Redesigning a minibinder against a Pontibacter receiver domain

The target is a response regulator receiver domain-containing protein from Pontibacter, and the sequence used here may be only one domain of it. Receiver domains are signalling modules, typically switched by phosphorylation of an aspartate.

Target sequence: MNKLTNILLVDDDPIANYVNKTLLEKIDGVEQVTTAPNGKVALQLLEQQTSPNNTPDLILLDINMPVMNGIEFMQAYKELAIEGKETIKVIILTTSNHPRDLACFTDLPIAGFLNKPLTSGKISGLLDEHFPA

The binder is a 63-residue minibinder, numbered like the target from the first residue shown.

Starting design: QPPPYYRLVLRLRKRRGDKEYKIELFKDSKGKYWVVIDDLNTGFFRIAKFDTKEEALEYIKQQ

Co-folded model of the target and the binder:
């Protein structure tokens, strides 16, 4: 049962990143919200980890991004060897809950899906499900 | 080469105390079954794939 301290937010929309970072920074105990504009930058940030304290507890991942999309990121992430990986919760942010859009994630190491937009209520539900007290 | 097609088999709402869930079962063009469970209170949802309708229905029953 890990505390939520470090969050990695992966989204190519700078407005979404700003709004979501602001919401996430209000969570008690959260010390850092890092943003990445695509999967490639997100993967580079994870590969640069030199300490378990810098490993995110939560990755919020958008699907549609340039350079490396959410599917491509998860495929590379699956093969990534970093300390503390098993404790990281990866949650996909999406506007669709239809299998045609989500089927590709069922064999990948994700904790779940959350419909956009991110709200205080949805954050509370995420905390109750994945970071219980 | 044609993309998979999904057909909705059933949709139901399930109430458990104060929680409410929307559950949808799809059959794809390759004969697989897909269950989507949407927690209407939190916006969190799950998706699972099954080889048979019976397995999918049992999963739904356990929710």
């Amino acid at each position: 049962m890990n505390k939520l301290t470090n969050i990695l937010l992966v989204d190519d929309d700078p407005i979404a990143n700003y709004v979501n970072k602001t919401l996430l920074e209000k969570i008690d105990g959260v010390e850092q919200v890092t943003t990445a504009p695509n999967g490639k930058v997100a993967l580079q940030l994870l590969e640069q980890q030199t300490s378990p304290n810098n490993t995110p507890d939560l990755i919020l991942l958008d699907i549609n991004m340039p350079v490396m999309n959410g599917i491509e990121f998860m495929q590379a992430y699956k093969e990534l060897a970093i300390e503390g990986k098993e404790t990281i919760k990866v949650i996909i942010l999406t506007t669709s809950n239809h299998p045609r859009d989500l089927a590709c994630f069922t064999d990948l190491p994700i904790a779940g899906f959350l419909n956009k937009p991110l709200t205080s209520g949805k954050i509370s539900g995420l905390l109750d499900e994945h970071f219980p007290a | 080469q044609p993309p998979p097609y999904y057909r909705l088999v059933l949709r139901l709402r399930k109430r458990r105390g104060d929680k409410e869930y929307k559950i949808e079962l799809f059959k794809d063009s390759k004969g697989k079954y897909w269950v989507v469970i949407d927690d209407l209170n939190t916006g969190f949802f799950r998706i699972a794939k099954f080889d048979t309708k019976e397995e999918a229905l049992e999963y739904i029953k356990q929710q």

The structures and the binding outcomes alike are computed, not measured, and either may be wrong.

In the starting design, the binder lays its strands against a target surface built from strand residues 112 to 115, the loop around Asn97 and His98, and the helix that begins near Pro99. Binder Tyr6 and Phe26 rest on target His98 and Pro99, with Tyr6 also reaching Arg100. Trp34 covers target Pro99, Ala103 and Thr106, while Val36 touches Asn97 and Pro99. Binder strand 4 runs beside the target strand: Gly43 and Phe45 make backbone hydrogen bonds to Asn115 and Phe113. The Phe45 side chain sits among Thr94, Asn97, Leu102, Phe113, Leu114 and Asn115, and Phe44 and Ile47 add further nonpolar contact. Thr42, in the loop before this strand, meets target Gly125.

The first round makes one swap, F44L, in binder strand 4. The new design is predicted to bind better than the start and becomes the parent. Phe44 touches target Ile91, Gly112, Phe113, Leu114 and His130; Leu44 touches only Leu114 and Glu129. The shorter contact list does not explain the gain, though a smaller nonpolar side chain may simply suit this spot better than a bulky ring.

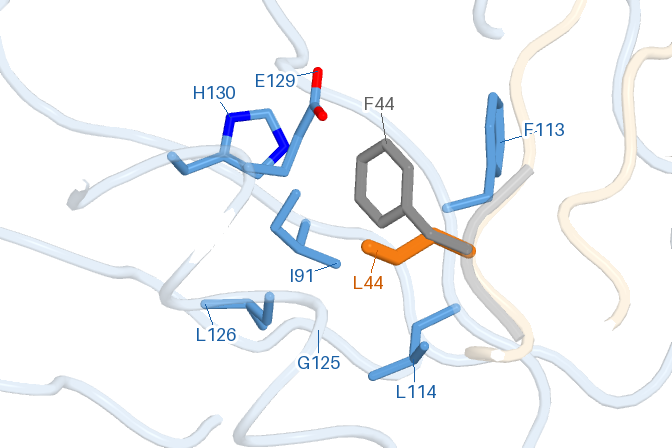
Close-up of F44L, with the old side chain gray, the new one orange and target residues including Leu114, Glu129 and His130 blue. Only one of the repeated predictions is pictured each time, with dashes for its possible hydrogen bonds; some don't hold up in repeat predictions, and the text doesn't count them.

The second round combines Y6F, F26L, D38E and L44V. Predicted affinity decreases sharply, and the parent stays. In the parent, Tyr6 and Phe26 cover target His98 and Pro99, Asp38 hydrogen-bonds to Asn97, and Leu44 meets Leu114 and Glu129. The model gives no reliable placement for the four replacements, so their contacts cannot be compared. All four are conservative changes, and nothing here separates their effects.

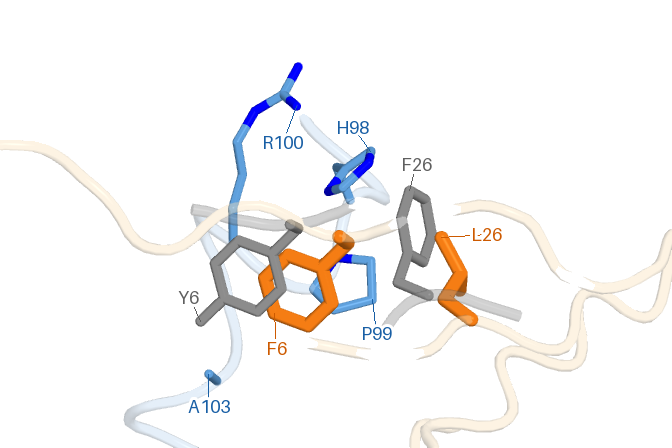
Close-up of Y6F and F26L, with target His98, Pro99, Arg100 and Ala103.

Round three tests Y6L alone. The variant is predicted to bind far worse, so Tyr6 remains. This strand 1 residue touches target His98, Pro99 and Arg100 in the parent, whereas Leu6 has no trustworthy modelled position. Leucine is nonpolar but lacks both the aromatic ring and the hydroxyl of tyrosine, and the loss of one or both probably matters beside this mixed surface.

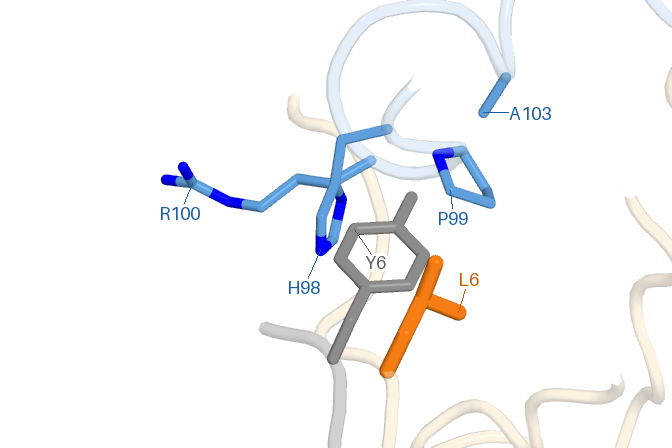
Close-up of Y6L, with target His98, Pro99, Arg100 and Ala103.

In round four the swap is F45S, in the middle of binder strand 4. Predicted affinity decreases, and the swap is dropped. Phe45 reaches six target residues, among them Leu102, Phe113 and Leu114. Ser45 keeps the backbone hydrogen bond to Phe113 and gains a hydrogen bond to Asn97, and binder Asp38 now also touches Asn97. These polar gains apparently do not repay the loss of a large nonpolar side chain.

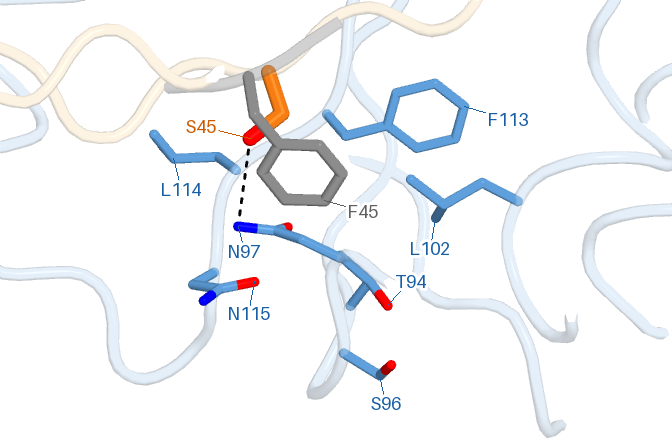
Close-up of F45S, with target residues including Asn97, Leu102, Phe113 and Leu114.

Round five returns to position 44 with L44G. It is predicted to bind worse than the parent, which keeps Leu44. That leucine lies against target Leu114 and Glu129; for the glycine, the model offers no dependable pose. Glycine has no side chain with which to cover Leu114, which is a likely reason for the drop.

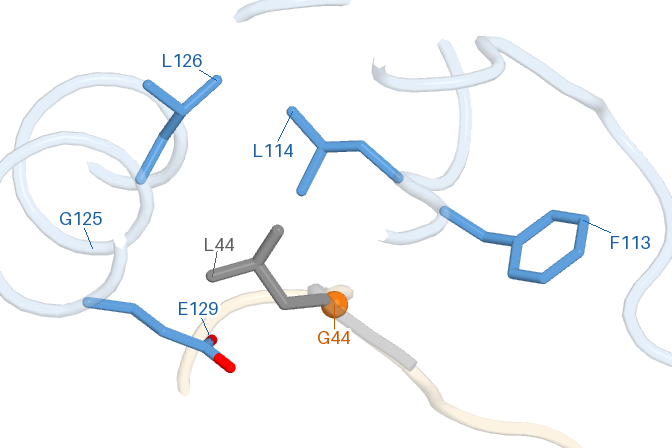
Close-up of L44G, with target residues including Leu114, Gly125 and Glu129.

The swap in round six is W34Q, on binder strand 3. Predicted affinity falls, and Trp34 stays in the parent. Trp34 spans target Pro99, Ala103 and Thr106, but Gln34 holds on to Pro99 alone. Binder Lys49 picks up a contact with Thr106, while Val36 loses its contact with Pro99. A likely cause is that glutamine, polar and without a ring, covers this largely nonpolar patch less well.

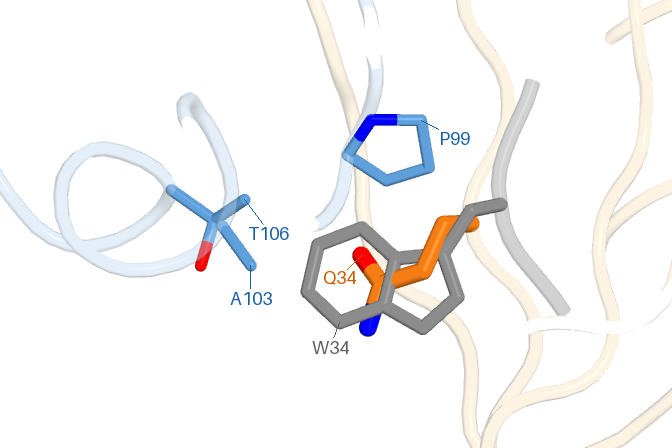
Close-up of W34Q, with target Pro99, Ala103 and Thr106.

Round seven brings together F26Y, D38Q and I47M. The combination is predicted to bind better, and all three swaps pass into the parent. Tyr26 keeps the contacts of Phe26 with target His98 and Pro99. Asp38 hydrogen-bonds to Asn97, and Gln38 does so to both Asn97 and Asn115. At position 47, isoleucine meets Pro99, Thr106 and Phe113, while methionine meets Pro99, Leu102 and Thr106. Val36 loses most of its contact with Pro99. The extra hydrogen bond may help, since glutamine is a natural partner for asparagine side chains, but the three swaps are not tested apart.

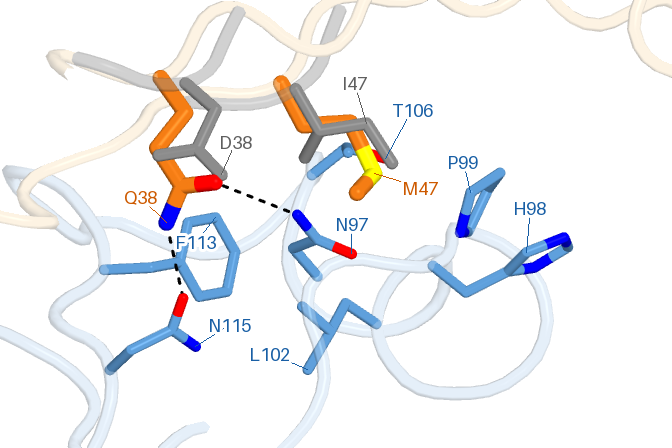
Close-up of I47M and D38Q, with target residues including Asn97, Pro99, Leu102 and Asn115.

Round eight sets K22T, W34H and V36Y together on the new parent. Predicted affinity decreases by a large margin, and none of the three is kept. Before the change, Lys22 and Val36 make only slight contact, with target Asn97 and with Asn97 and Pro99 respectively, while Trp34 covers Pro99, Ala103 and Thr106. No confident placement is available for the new side chains. Trp34 has the most contact to lose, but the round cannot assign the blame.

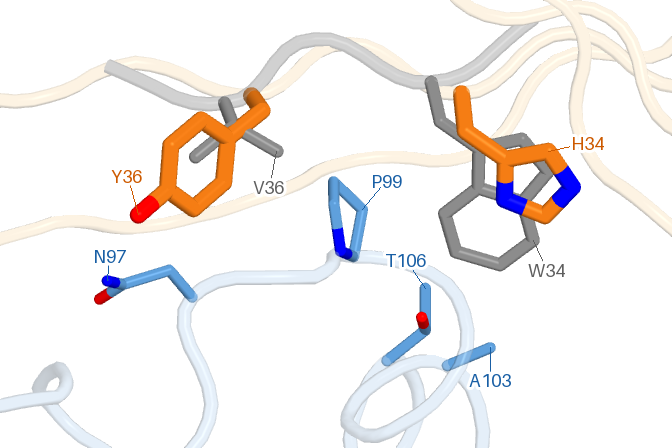
Close-up of W34H and V36Y, with target Asn97, Pro99, Ala103 and Thr106.

Round nine combines Y6Q, K22W, V36F and G43A. This variant is predicted to bind far worse, and the parent is unchanged. The swaps replace Tyr6 at target His98, Pro99 and Arg100, two light contacts near Asn97, and Gly43, whose backbone hydrogen-bonds to Asn115. The replacements again lack a credible modelled pose. Losing the aromatic ring at position 6 is one plausible contributor among four.

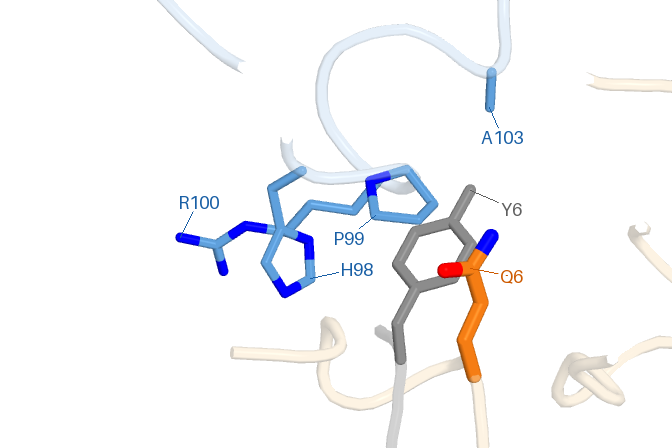
Close-up of Y6Q, with target His98, Pro99, Arg100 and Ala103.

Round ten is a single swap, W34Y. The variant is predicted to bind better, and Tyr34 joins the parent. Like the tryptophan before it, Tyr34 touches target Pro99, Ala103 and Thr106, and binder Lys49 now rests on Thr106 as well. The direct contacts barely distinguish the two rings. Tyrosine is smaller and carries a hydroxyl, which may suit a patch that includes a threonine.

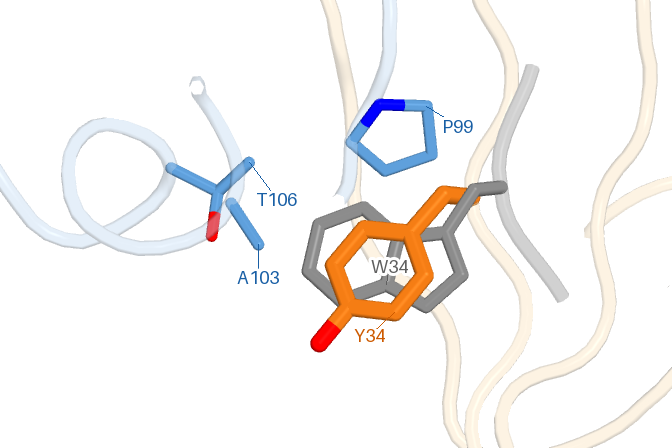
Close-up of W34Y, with target Pro99, Ala103 and Thr106.

In round eleven, Y34M, V36Q, M47S and K49L are made together. Predicted affinity drops steeply, and all four are discarded. Met34 loses target Thr106, Ser47 makes only faint contact where Met47 has a firm hold, and Leu49 stays on Thr106 but gives up the salt bridge of Lys49 with Asp107. Gln36 gains a hydrogen bond to the backbone of Asn97, and binder Lys19 gains a salt bridge with Glu129. Elsewhere, Tyr6 and Tyr26 lose His98, and Gln38 loses its hydrogen bond to Asn97. Taken together, the losses probably outweigh the new polar contacts, though no single swap can be held responsible.

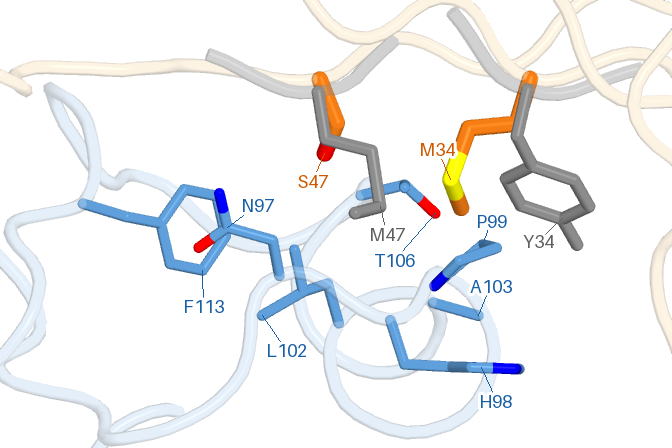
Close-up of M47S and Y34M, with target residues including His98, Pro99, Leu102 and Thr106.

Round twelve makes the swap E58D, on the binder's helix. Predicted affinity is essentially unchanged, and the parent keeps Glu58. Neither side chain has a steady contact with the target, and both carry a negative charge, so a neutral result is unsurprising.

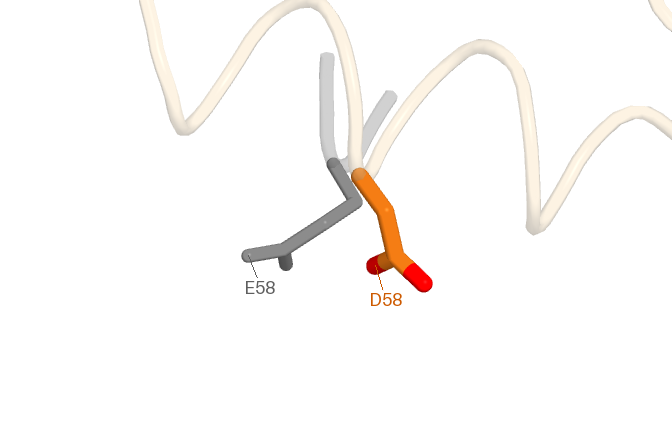
Close-up of E58D, where no target residue is close enough to be drawn.

Round thirteen tries L44P. The proline variant is predicted to bind far worse, and Leu44 stays. Pro44 still touches target Leu114 and exchanges Glu129 for Gly125, while binder Phe45 gains contact with Leu114 and Arg46 forms a salt bridge with Glu129. The contacts alone do not account for so large a fall. Proline is generally a poor fit within a strand, because its ring restricts the backbone and removes a hydrogen-bonding NH, and that may be the cause.

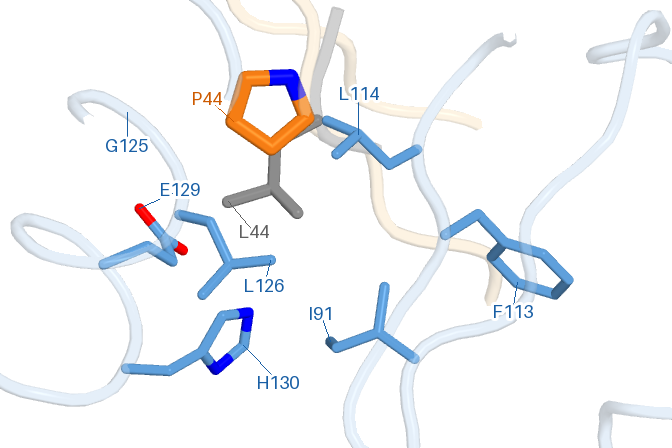
Close-up of L44P, with target residues including Leu114, Gly125 and Glu129.

Round fourteen joins T42F, L44R, R46V and K49Q. Predicted affinity decreases greatly, and the parent stands. Phe42 adds target Gly121 to the existing contact with Gly125, Arg44 keeps Leu114 and forms a salt bridge with Glu129, and Val46 makes only weak contacts. Gln49 hydrogen-bonds to Thr106 but, being uncharged, cannot keep the salt bridge that Lys49 makes with Asp107. That loss may contribute, yet the combination gains other contacts and the size of the fall is not explained by them.

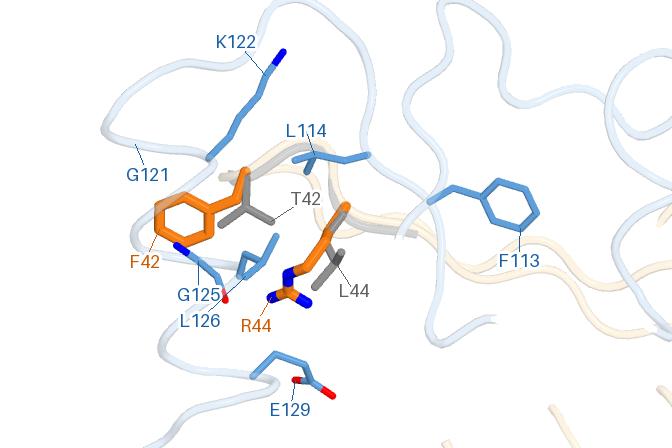
Close-up of L44R and T42F, with target residues including Leu114, Gly121, Gly125 and Glu129.

Round fifteen combines L10M, G43D, R46Q and A48L. The design is predicted to bind better, and all four swaps are carried forward. Asp43 keeps the backbone hydrogen bond to target Asn115 and adds side-chain contact with Asn115 and Lys122, including a salt bridge with Lys122. Gln46 hydrogen-bonds to the backbone of Ala111, where Arg46 only grazes Phe113. Met10 has no steady target contact, and Leu48, like Ala48, makes only slight contact with Thr106. The opposite charges of Asp43 and Lys122 offer a reasonable explanation, but the swaps are not separated.

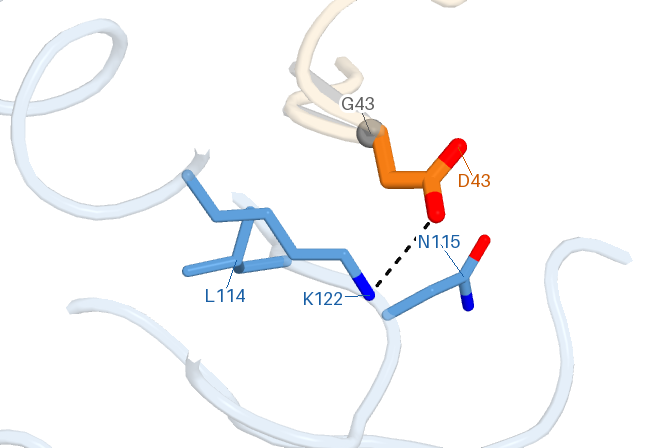
Close-up of G43D, with target Leu114, Asn115 and Lys122.

Round sixteen tests Y34L, F45V, L48R and K49A against that parent. The result is a large decrease in predicted affinity, and none is adopted. Leu34 keeps only target Pro99, and Val45 keeps Phe113 and its backbone hydrogen bond but loses the other five residues that Phe45 touches. Ala49 loses the salt bridge with Asp107, and Arg48 has no steady contact. Val36 gains Leu102 and Met47 gains Phe105, while Tyr6 and Tyr26 lose His98 and Gln38 loses Asn97. The smaller side chains probably leave the surface less well covered, though their separate shares are unknown.

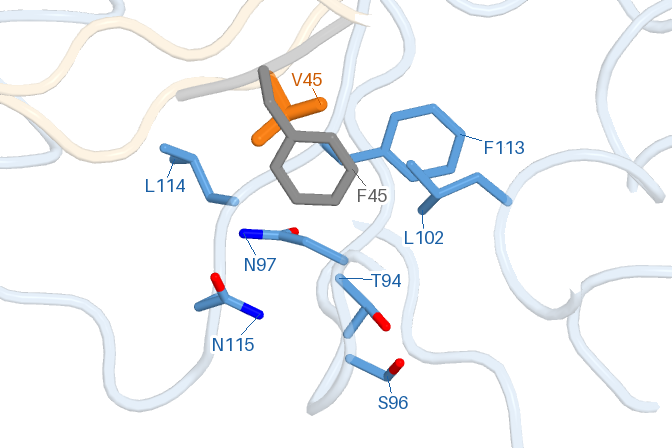
Close-up of F45V, with target residues including Asn97, Leu102, Phe113 and Leu114.

The overall best is therefore the parent from round fifteen. It carries F44L, F26Y, D38Q, I47M, W34Y, L10M, G43D, R46Q and A48L, and is predicted to bind far better than the starting design.

Final design: QPPPYYRLVMRLRKRRGDKEYKIELYKDSKGKYYVVIQDLNTDLFQMLKFDTKEEALEYIKQQ

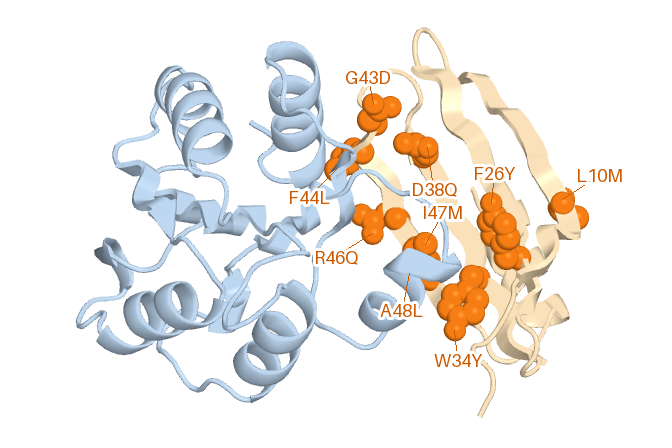
The whole final complex, with the target pale blue, the binder pale orange and the side chains that differ from the start shown as orange spheres.

What this target wants from a binder, as far as the predictions go, is an aromatic and nonpolar face with polar groups placed around it. At position 6 they favor tyrosine over leucine, and the combinations that put phenylalanine or glutamine there also fare badly. Position 34 favors tyrosine, then tryptophan, over glutamine, for covering target Pro99, Ala103 and Thr106. Position 45 favors a large aromatic side chain among Leu102, Phe113 and Leu114; serine is worse, and valine appears only in a failing combination. At position 44, beside Leu114, leucine is preferred to phenylalanine, glycine and above all proline, while valine and arginine are tested only in company.

Other lessons are less certain because their swaps came in groups. Tyr26, Gln38 and Met47 arrive together in a favorable round, as do Asp43 and Gln46, so a negative charge facing target Lys122 and amide side chains near Asn97, Asn115 and the Ala111 backbone look worth keeping. Lys49 pairs with target Asp107, and every combination that removes its charge is predicted to bind far worse. The predictions advise against trading the central nonpolar side chains for small or polar ones, and against assuming that a new hydrogen bond or salt bridge will make up for lost coverage.